# Side-chain replacements in an antibody Fv against an archaeal phosphatase

The target is the probable D-glycero-D-manno-heptose-1,7-bisphosphate 7-phosphatase of Thermoplasma volcanium: MKTLFIDRDGTINKDCPYCHNPSDLFIYPDAVDLLQRYQDDGFRIIIVTNQSGIGRGYFTESQFKEFSDFMNDKLKENGIVISAIYYCPHKPEDSCNCRKPETGLFSEVLEDYKVDIPSSIVVGDRNEIDGEFARRIKLPFRLLRH

The starting Fv is: VH: QVQLQESGPGLVKPSETLSLTCTVSGFSLTSYALHWVRQAPGKGLEWLGVIYPEGDTDYNTPFTSRLTISVDTSKNQFSLKLSSVTAADTAVYYCARGPHQNKSHWGQGTLVTVSS VL: EIVLTQSPDFQSVTPKEKVTITCRASQSVIDSLHWYQQKPDQSPKLLIKHAKILGSGIPSRFSGSGSGTDFTLTINSLEAEDAATYYCQQRISSPITFGQGTKLEIK

Predicted complex (target, then binder):
């Protein structure tokens, strides 16, 4: 199945460092439009996100999951279904393999989903993170700016 | 708590169909890739196939004509059917969910013997 | 199909020694290489996920390294309970494949 790999903060929603309260959520209208177009074209949508706030202790994994569920419910009100969220909880100094542009999150998706890789794409708001992630996994990259 | 348990007949006659079920608890069958793996006595691990959340399957090359993997969400089960079995299909059969959250989940395994 | 070749097939080892097991892939698996431990009459148990990530509840004497085609499992002070058969597995491409296994026995 064709897959859209999309960043969360700064791409779908307004970046709010370490925010975890539903009242802090602002979803960009042009991100909603983009997600609707890809879903209508037969893409599944998978979020891949760096969440160092967890590893830094600024919020818990449970708080992250609650915020994510709230965001997914808001997207569903617009007919958008998020198939899954893959995230790296580590600090940059932890030297993990899952913090973008490292490719560990992509490897995890491939274990759980049958991805039509030649027809798939990466969307994000940062060339040096999301663009480099796309380059390493050999997928097209689309920059979404707000 | 994630659990997987294989069940089915331990003895199957040659040329018949081997049929196993894996009963799961603690997770949604439609959210994970679900695998069958076997191990002949004294031998290594052999991957048989997988069923993905959207229902697509991949089977190991030797089994593409004989193997069916399916899901029954109403029973929290997924199954294996292997047709036209021979003595070479004698093995311990495992159901598994792949490594997620740094932990893999395997059933205990069930021995199936193919004998007349 | 991606063939995984482990080395050695068998090794007799002394407690407290450092043990190294290698896995070579016939083509790149990037970091989609997992290590399993299997004791007699038990199901396989995940040791290392994605070449380097320690499985849940796995002792820190186990570590993994490598990327692409050459991977290593290290046991940095062998304990008697580590006597088992060890398998590498790739999951980047169907069919999913295992190495042939490495059996460790205690001297």
């Amino acid at each position: 199945m064709k897959t859209l790999f999309i960043d969360r903060d700064g791409t779908i929603n307004k970046d709010c460092p370490y925010c975890h309260n539903p009242s802090d959520l602002f979803i960009y209208p042009d991100a909603v439009d983009l997600l609707q177009r890809y879903q209508d074209d037969g893409f599944r949508i998978i979020i891949v996100t760096n969440q160092s706030g967890i590893g830094r202790g600024y919020f818990t994994e449970s708080q992250f999951k609650e915020f994510s569920d709230f965001m997914n419910d808001k997207l569903k009100e617009n007919g958008i279904v998020i198939s899954a969220i893959y995230y790296c909880p580590h600090k940059p100094e932890d030297s993990c393999n899952c913090r973008k542009p490292e490719t560990g999150l992509f490897s995890e998706v491939l274990e759980d989903y049958k991805v039509d890789i030649p027809s798939s794409i990466v969307v994000g708001d940062r060339n040096e993170i999301d663009g480099e992630f796309a380059r390493r996994i050999k997928l097209p990259f689309r920059l979404l700016r707000h | 708590q994630v659990q997987l348990q294989e069940s089915g007949p331990g003895l199957v006659k040659p040329s018949e169909t081997l049929s196993l079920t894996c009963t799961v608890s603690g997770f949604s069958l439609t959210s994970y890739a679900l695998h069958w793996v076997r191990q002949a006595p004294g031998k290594g691990l052999e991957w048989l196939g997988v069923i993905y959340p959207e229902g697509d399957t991949d089977y190991n090359t030797p089994f593409t004509s004989r193997l069916t993997i399916s899901v029954d969400t109403s029973k929290n089960q997924f199954s294996l059917k292997l047709s036209s079995v021979t003595a070479a299909d004698t093995a311990v059969y495992y159901c598994a969910r792949g490594p997620h959250q740094n932990k893999s989940h395997w059933g205990q395994g069930t021995l199936v013997t193919v004998s007349s | 199909e991606i063939v995984l070749t482990q080395s050695p097939d068998f090794q007799s080892v002394t407690p407290k020694e450092k043990v190294t097991i290698t896995c070579r892939a016939s083509q790149s698996v990037i970091d989609s290489l997992h290590w399993y431990q299997q004791k007699p009459d038990q199901s396989p148990k995940l040791l290392i996920k994605h070449a380097k990530i320690l499985g849940s509840g796995i002792p820190s004497r186990f570590s993994g390294s490598g990327s692409g085609t050459d991977f290593t499992l290290t046991i940095n002070s062998l304990e008697a309970e580590d006597a088992a058969t060890y398998y590498c597995q790739q999951r980047i491409s169907s069919p999913i494949t295992f190495g042939q296994g490495t059996k460790l026995e205690i001297k």

Each chain is numbered sequentially. Binder residues are marked heavy or light, and all others belong to the target. The light chain meets a helix bearing Ser107, Glu108 and Glu111, while the heavy chain covers Asp112, the loop residues Tyr113 and Lys114, and Arg44 on a strand. All structures and binding changes are computed, not measured.

## 1. Heavy Asp58 to Glu

Heavy Asp58, in CDR-H2, forms a salt bridge with Lys114. With Glu in its place, predicted binding is about the same. The longer side chain only grazes Lys114, a loss perhaps offset by new contacts from heavy Ser31 and heavy His100. The starting design stays.

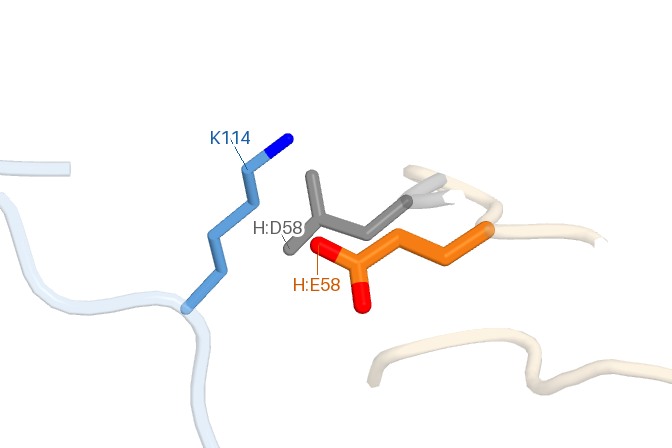
Heavy Asp58 to Glu beside Lys114, with the old side chain gray, the new one orange and target residues blue. The close-ups each come from a single predicted structure, whose polar contacts are dashed; the description keeps to bonds found in a majority of the models.

## 2. Heavy Asp56 to Gln

Heavy Asp56, also in CDR-H2, rests against Lys114. Replacing it with Gln improves predicted binding, and this becomes the best design so far. Gln keeps that contact, while heavy His100 gains a hydrogen bond to Asp112, light Ile30 meets Thr103 and light Ile92 meets Phe106. The benefit may therefore be indirect.

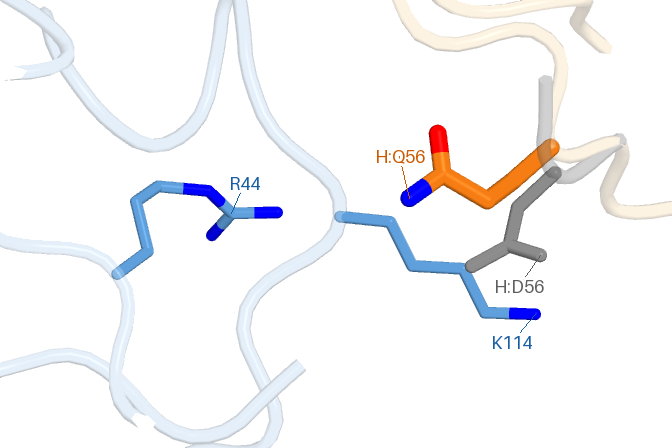
Heavy Asp56 to Gln, with Arg44 and Lys114.

## 3. Heavy Glu54 to Asp

Heavy Glu54, in CDR-H2, forms a salt bridge with Arg44 and lies against Tyr113. Set against the best design so far, the Asp variant is indistinguishable in modelled binding and is not kept. It loses Tyr113 but still reaches Arg44, suggesting that the charge pair matters more.

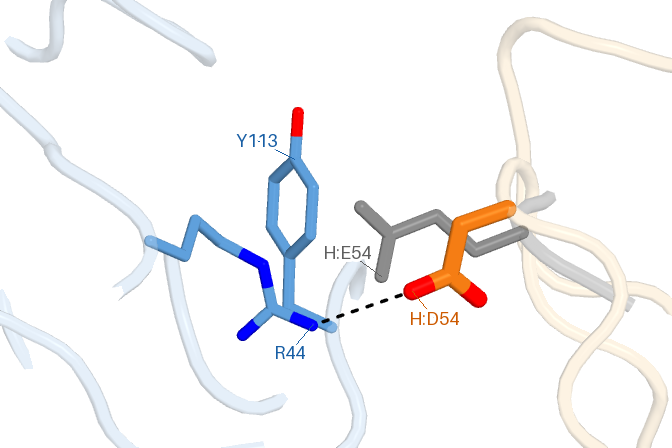
Heavy Glu54 to Asp, with Arg44 and Tyr113.

## 4. Light Ile30 to Asn

Light Ile30, in CDR-L1, touches Thr103 and Ile137. The Asn variant is expected to bind about as strongly, so Ile stays. Asn makes no consistent target contact. Heavy-chain contacts are both gained and lost, and the changes may cancel.

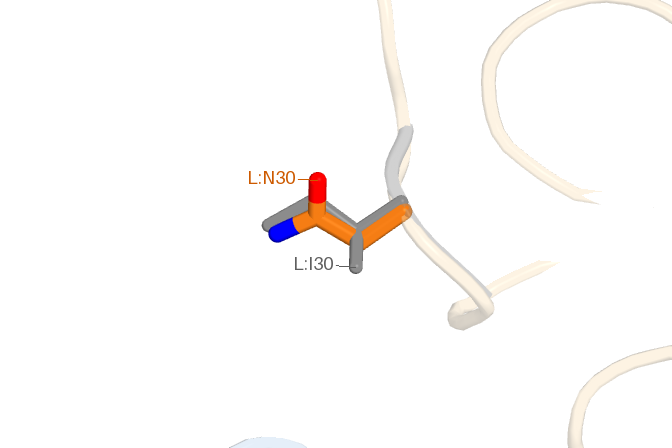
Light Ile30 to Asn, with the old binder laid onto the new pose and no target residue near enough to draw.

## 5. Heavy His100 to Lys

Heavy His100, in CDR-H3, hydrogen-bonds to Asp112 and is replaced with Lys. The predicted outcome is a slight improvement, which is carried forward. Lys forms a salt bridge with Asp112, and light Ser32 gains a hydrogen bond to Ser107. Being more reliably positive than His, Lys probably suits the carboxylate better.

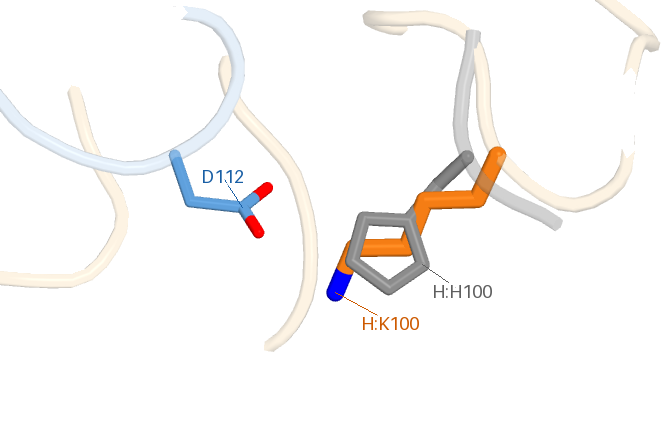
Heavy His100 to Lys, with Asp112.

## 6. Light Arg91 to Tyr

Light Arg91, in CDR-L3, lies against Glu111 in a salt bridge. Tyr leaves computed binding essentially as it was and is not adopted. Its ring contacts Ser107, Leu110 and Glu111, and it hydrogen-bonds to Glu111. Broader packing may roughly repay the lost charge pair.

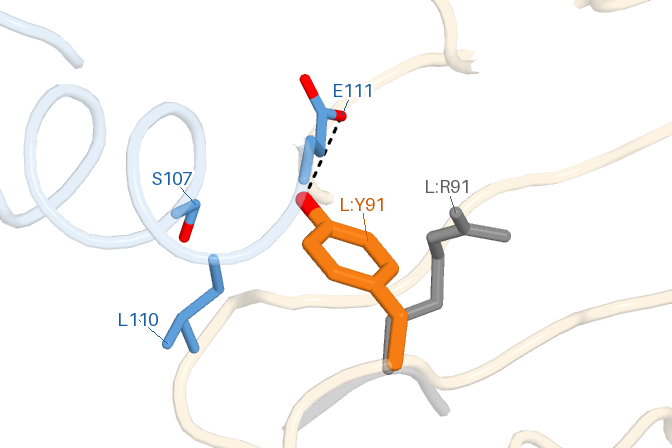
Light Arg91 to Tyr, with Ser107, Leu110 and Glu111.

## 7. Heavy Gln56 to Asp

Heavy Gln56 rests against Lys114. Were it returned to Asp, predicted binding would be about the same, so Gln stays. Asp touches Lys114 too. The advantage of Gln in design 2 does not reappear with heavy Lys100 present, and the contacts do not explain why.

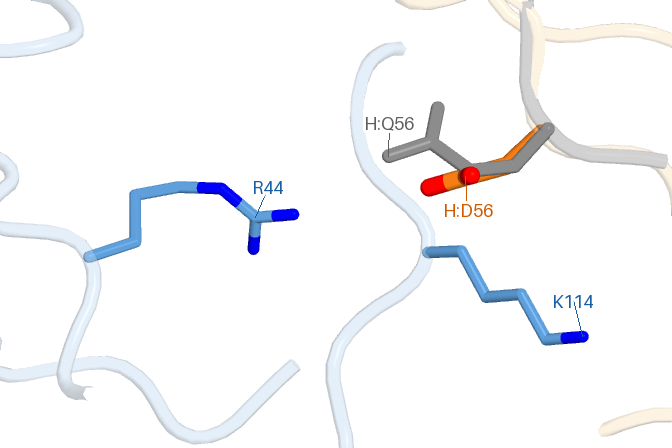
Heavy Gln56 to Asp, with Arg44 and Lys114.

## 8. Light Ile30 to Val

Light Ile30 sits against Thr103 and Ile137. With the smaller Val, predicted binding deteriorates, and Ile is retained. Val keeps both contacts, but light Asp31 and light Ser32 lose their hydrogen bonds to Ser107, and light Asp31 approaches the like-charged Glu102. Since Asn is tolerated here, disturbance of these neighbours is a likelier cause than reduced packing.

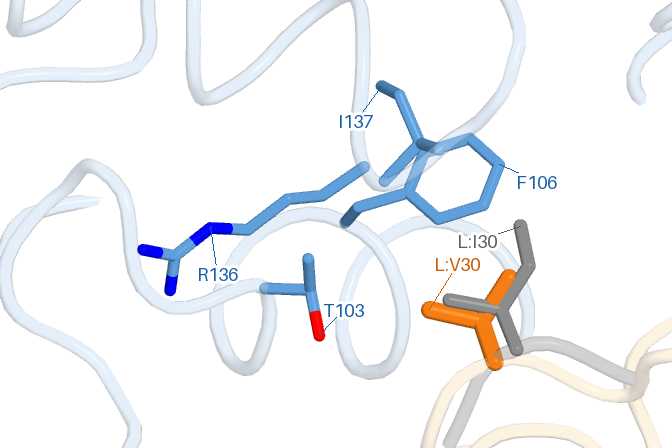
Light Ile30 to Val, with Thr103, Phe106, Arg136 and Ile137.

## 9. Light Ile92 to Ser

Light Ile92, in CDR-L3, contacts the hydrophobic Phe106 and Leu110. The Ser variant matches the best design so far in modelled binding and is set aside. Ser only brushes Leu110 and Ile117, and the salt bridge to Glu111 passes from light Arg91 to light Lys49. Hydrophobic bulk here seems dispensable.

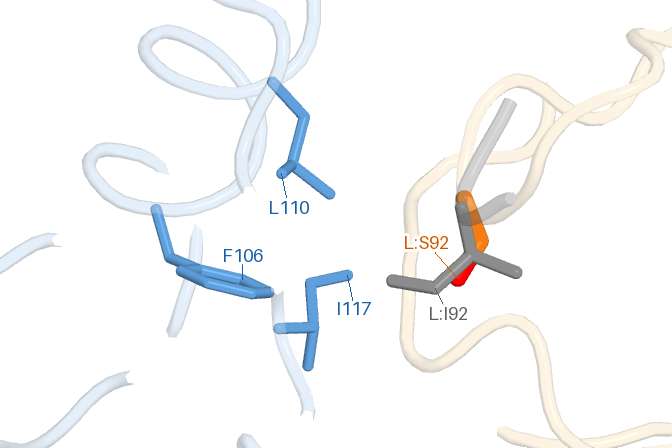
Light Ile92 to Ser, with Phe106, Leu110 and Ile117.

## 10. Light Asp31 to His

Light Asp31, in CDR-L1, hydrogen-bonds to Thr103 and Ser107. The His variant is predicted to bind about as strongly, and Asp stays. His trades both bonds for contact with Asn97, and the pose shifts. New heavy-chain contacts with Asp112 and Tyr113 may compensate.

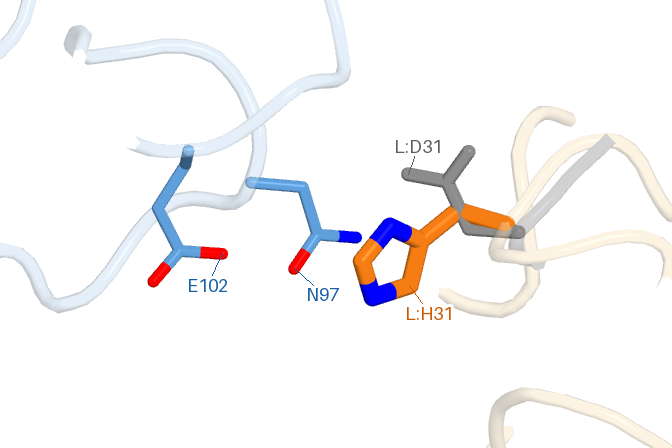
Light Asp31 to His near Asn97 and Glu102, with the old binder laid onto the new pose.

## 11. Heavy Glu54 to Leu

Heavy Glu54, which pairs with Arg44 and touches Tyr113, is replaced with Leu. The computed outcome is a decline in binding, and the replacement is dropped. Leu scarcely reaches Tyr113, and the light-chain hydrogen bonds to Ser107 disappear. Losing the salt bridge to Arg44 probably contributes, since Asp preserves it and is tolerated.

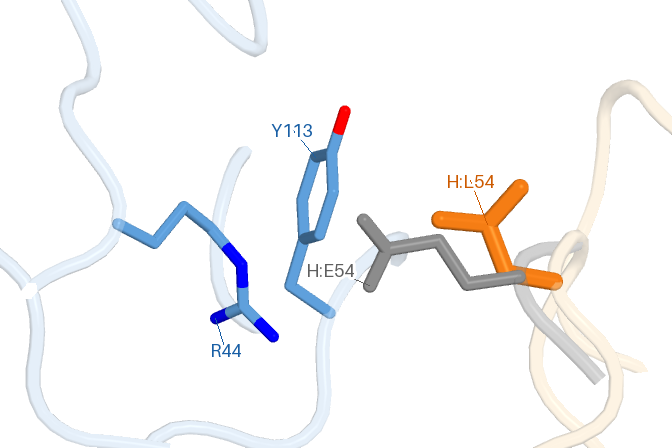
Heavy Glu54 to Leu, with Arg44 and Tyr113.

## 12. Light Arg91 to Phe

Light Arg91 still forms its salt bridge with Glu111. Replacing it with Phe boosts predicted binding, giving a new best design so far. The ring lies across Ser107, Leu110 and Glu111, and light His50 gains contact with Glu111. Tyr makes similar contacts without a gain, so Phe may supply the packing without the cost of partly burying a hydroxyl.

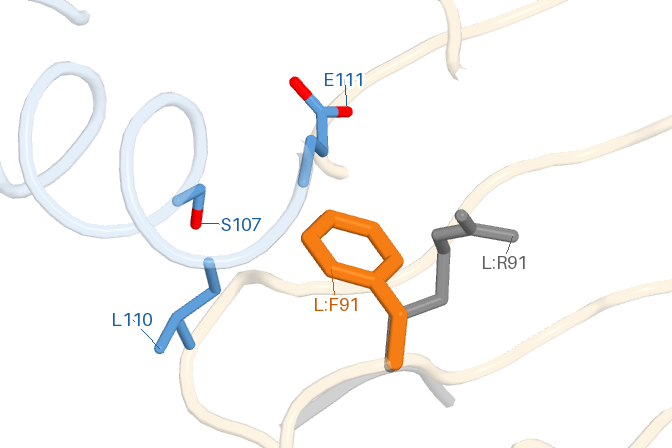
Light Arg91 to Phe, with Ser107, Leu110 and Glu111.

## 13. Heavy Glu54 to Gln

Heavy Glu54 continues to engage Arg44 and Tyr113. Were the binder to take on Gln, similar in shape but neutral, the result would be a slight loss of predicted binding, so Glu stays. Gln keeps Tyr113 but loses the salt bridge, again pointing to charge. The bridges to Lys114 and Asp112 also go, while a new hydrogen bond from heavy Gln56 to Arg44 may soften the loss.

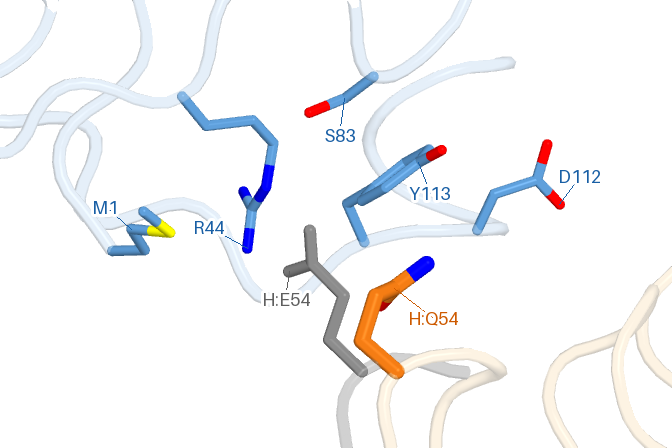
Heavy Glu54 to Gln, with Met1, Arg44, Ser83, Asp112 and Tyr113.

## 14. Heavy Glu54 to Asp

Heavy Glu54, in contact with Arg44 and Tyr113, is shortened to Asp, now with light Phe91 present. Predicted binding holds steady, and Glu is retained. Asp again pairs with Arg44, which appears sufficient even though the Tyr113 contact and the bridge from heavy Asp58 to Lys114 are lost.

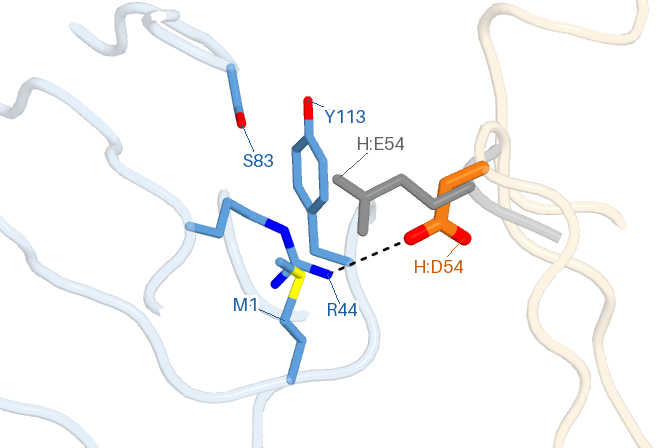
Heavy Glu54 to Asp, with Met1, Arg44, Ser83 and Tyr113.

## The best design and what the target favors

Design 12 is the best overall, combining heavy Asp56 to Gln, heavy His100 to Lys and light Arg91 to Phe. It is predicted to bind far better than the start, with a confidently modelled interface.

Its sequence is: VH: QVQLQESGPGLVKPSETLSLTCTVSGFSLTSYALHWVRQAPGKGLEWLGVIYPEGQTDYNTPFTSRLTISVDTSKNQFSLKLSSVTAADTAVYYCARGPKQNKSHWGQGTLVTVSS VL: EIVLTQSPDFQSVTPKEKVTITCRASQSVIDSLHWYQQKPDQSPKLLIKHAKILGSGIPSRFSGSGSGTDFTLTINSLEAEDAATYYCQQFISSPITFGQGTKLEIK

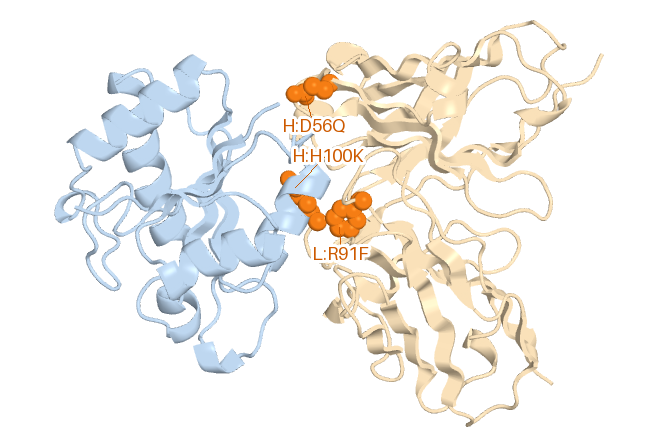
The final complex, with the target pale blue, the binder pale orange and side chains that differ from the start as orange spheres.

The predictions favor an aromatic ring on the target helix, supported by charge pairs: Phe rather than Tyr or Arg at light 91, Lys at heavy 100 facing Asp112, and Glu or Asp at heavy 54 facing Arg44. Gln at heavy 56, beside Lys114, helps in only one of two comparisons. Light 31, light 92 and heavy 58 each tolerate the one replacement tried. The predictions disfavor neutral Leu or Gln at heavy 54, and Val at light 30, which appears to disturb the neighbouring hydrogen bonds to Ser107.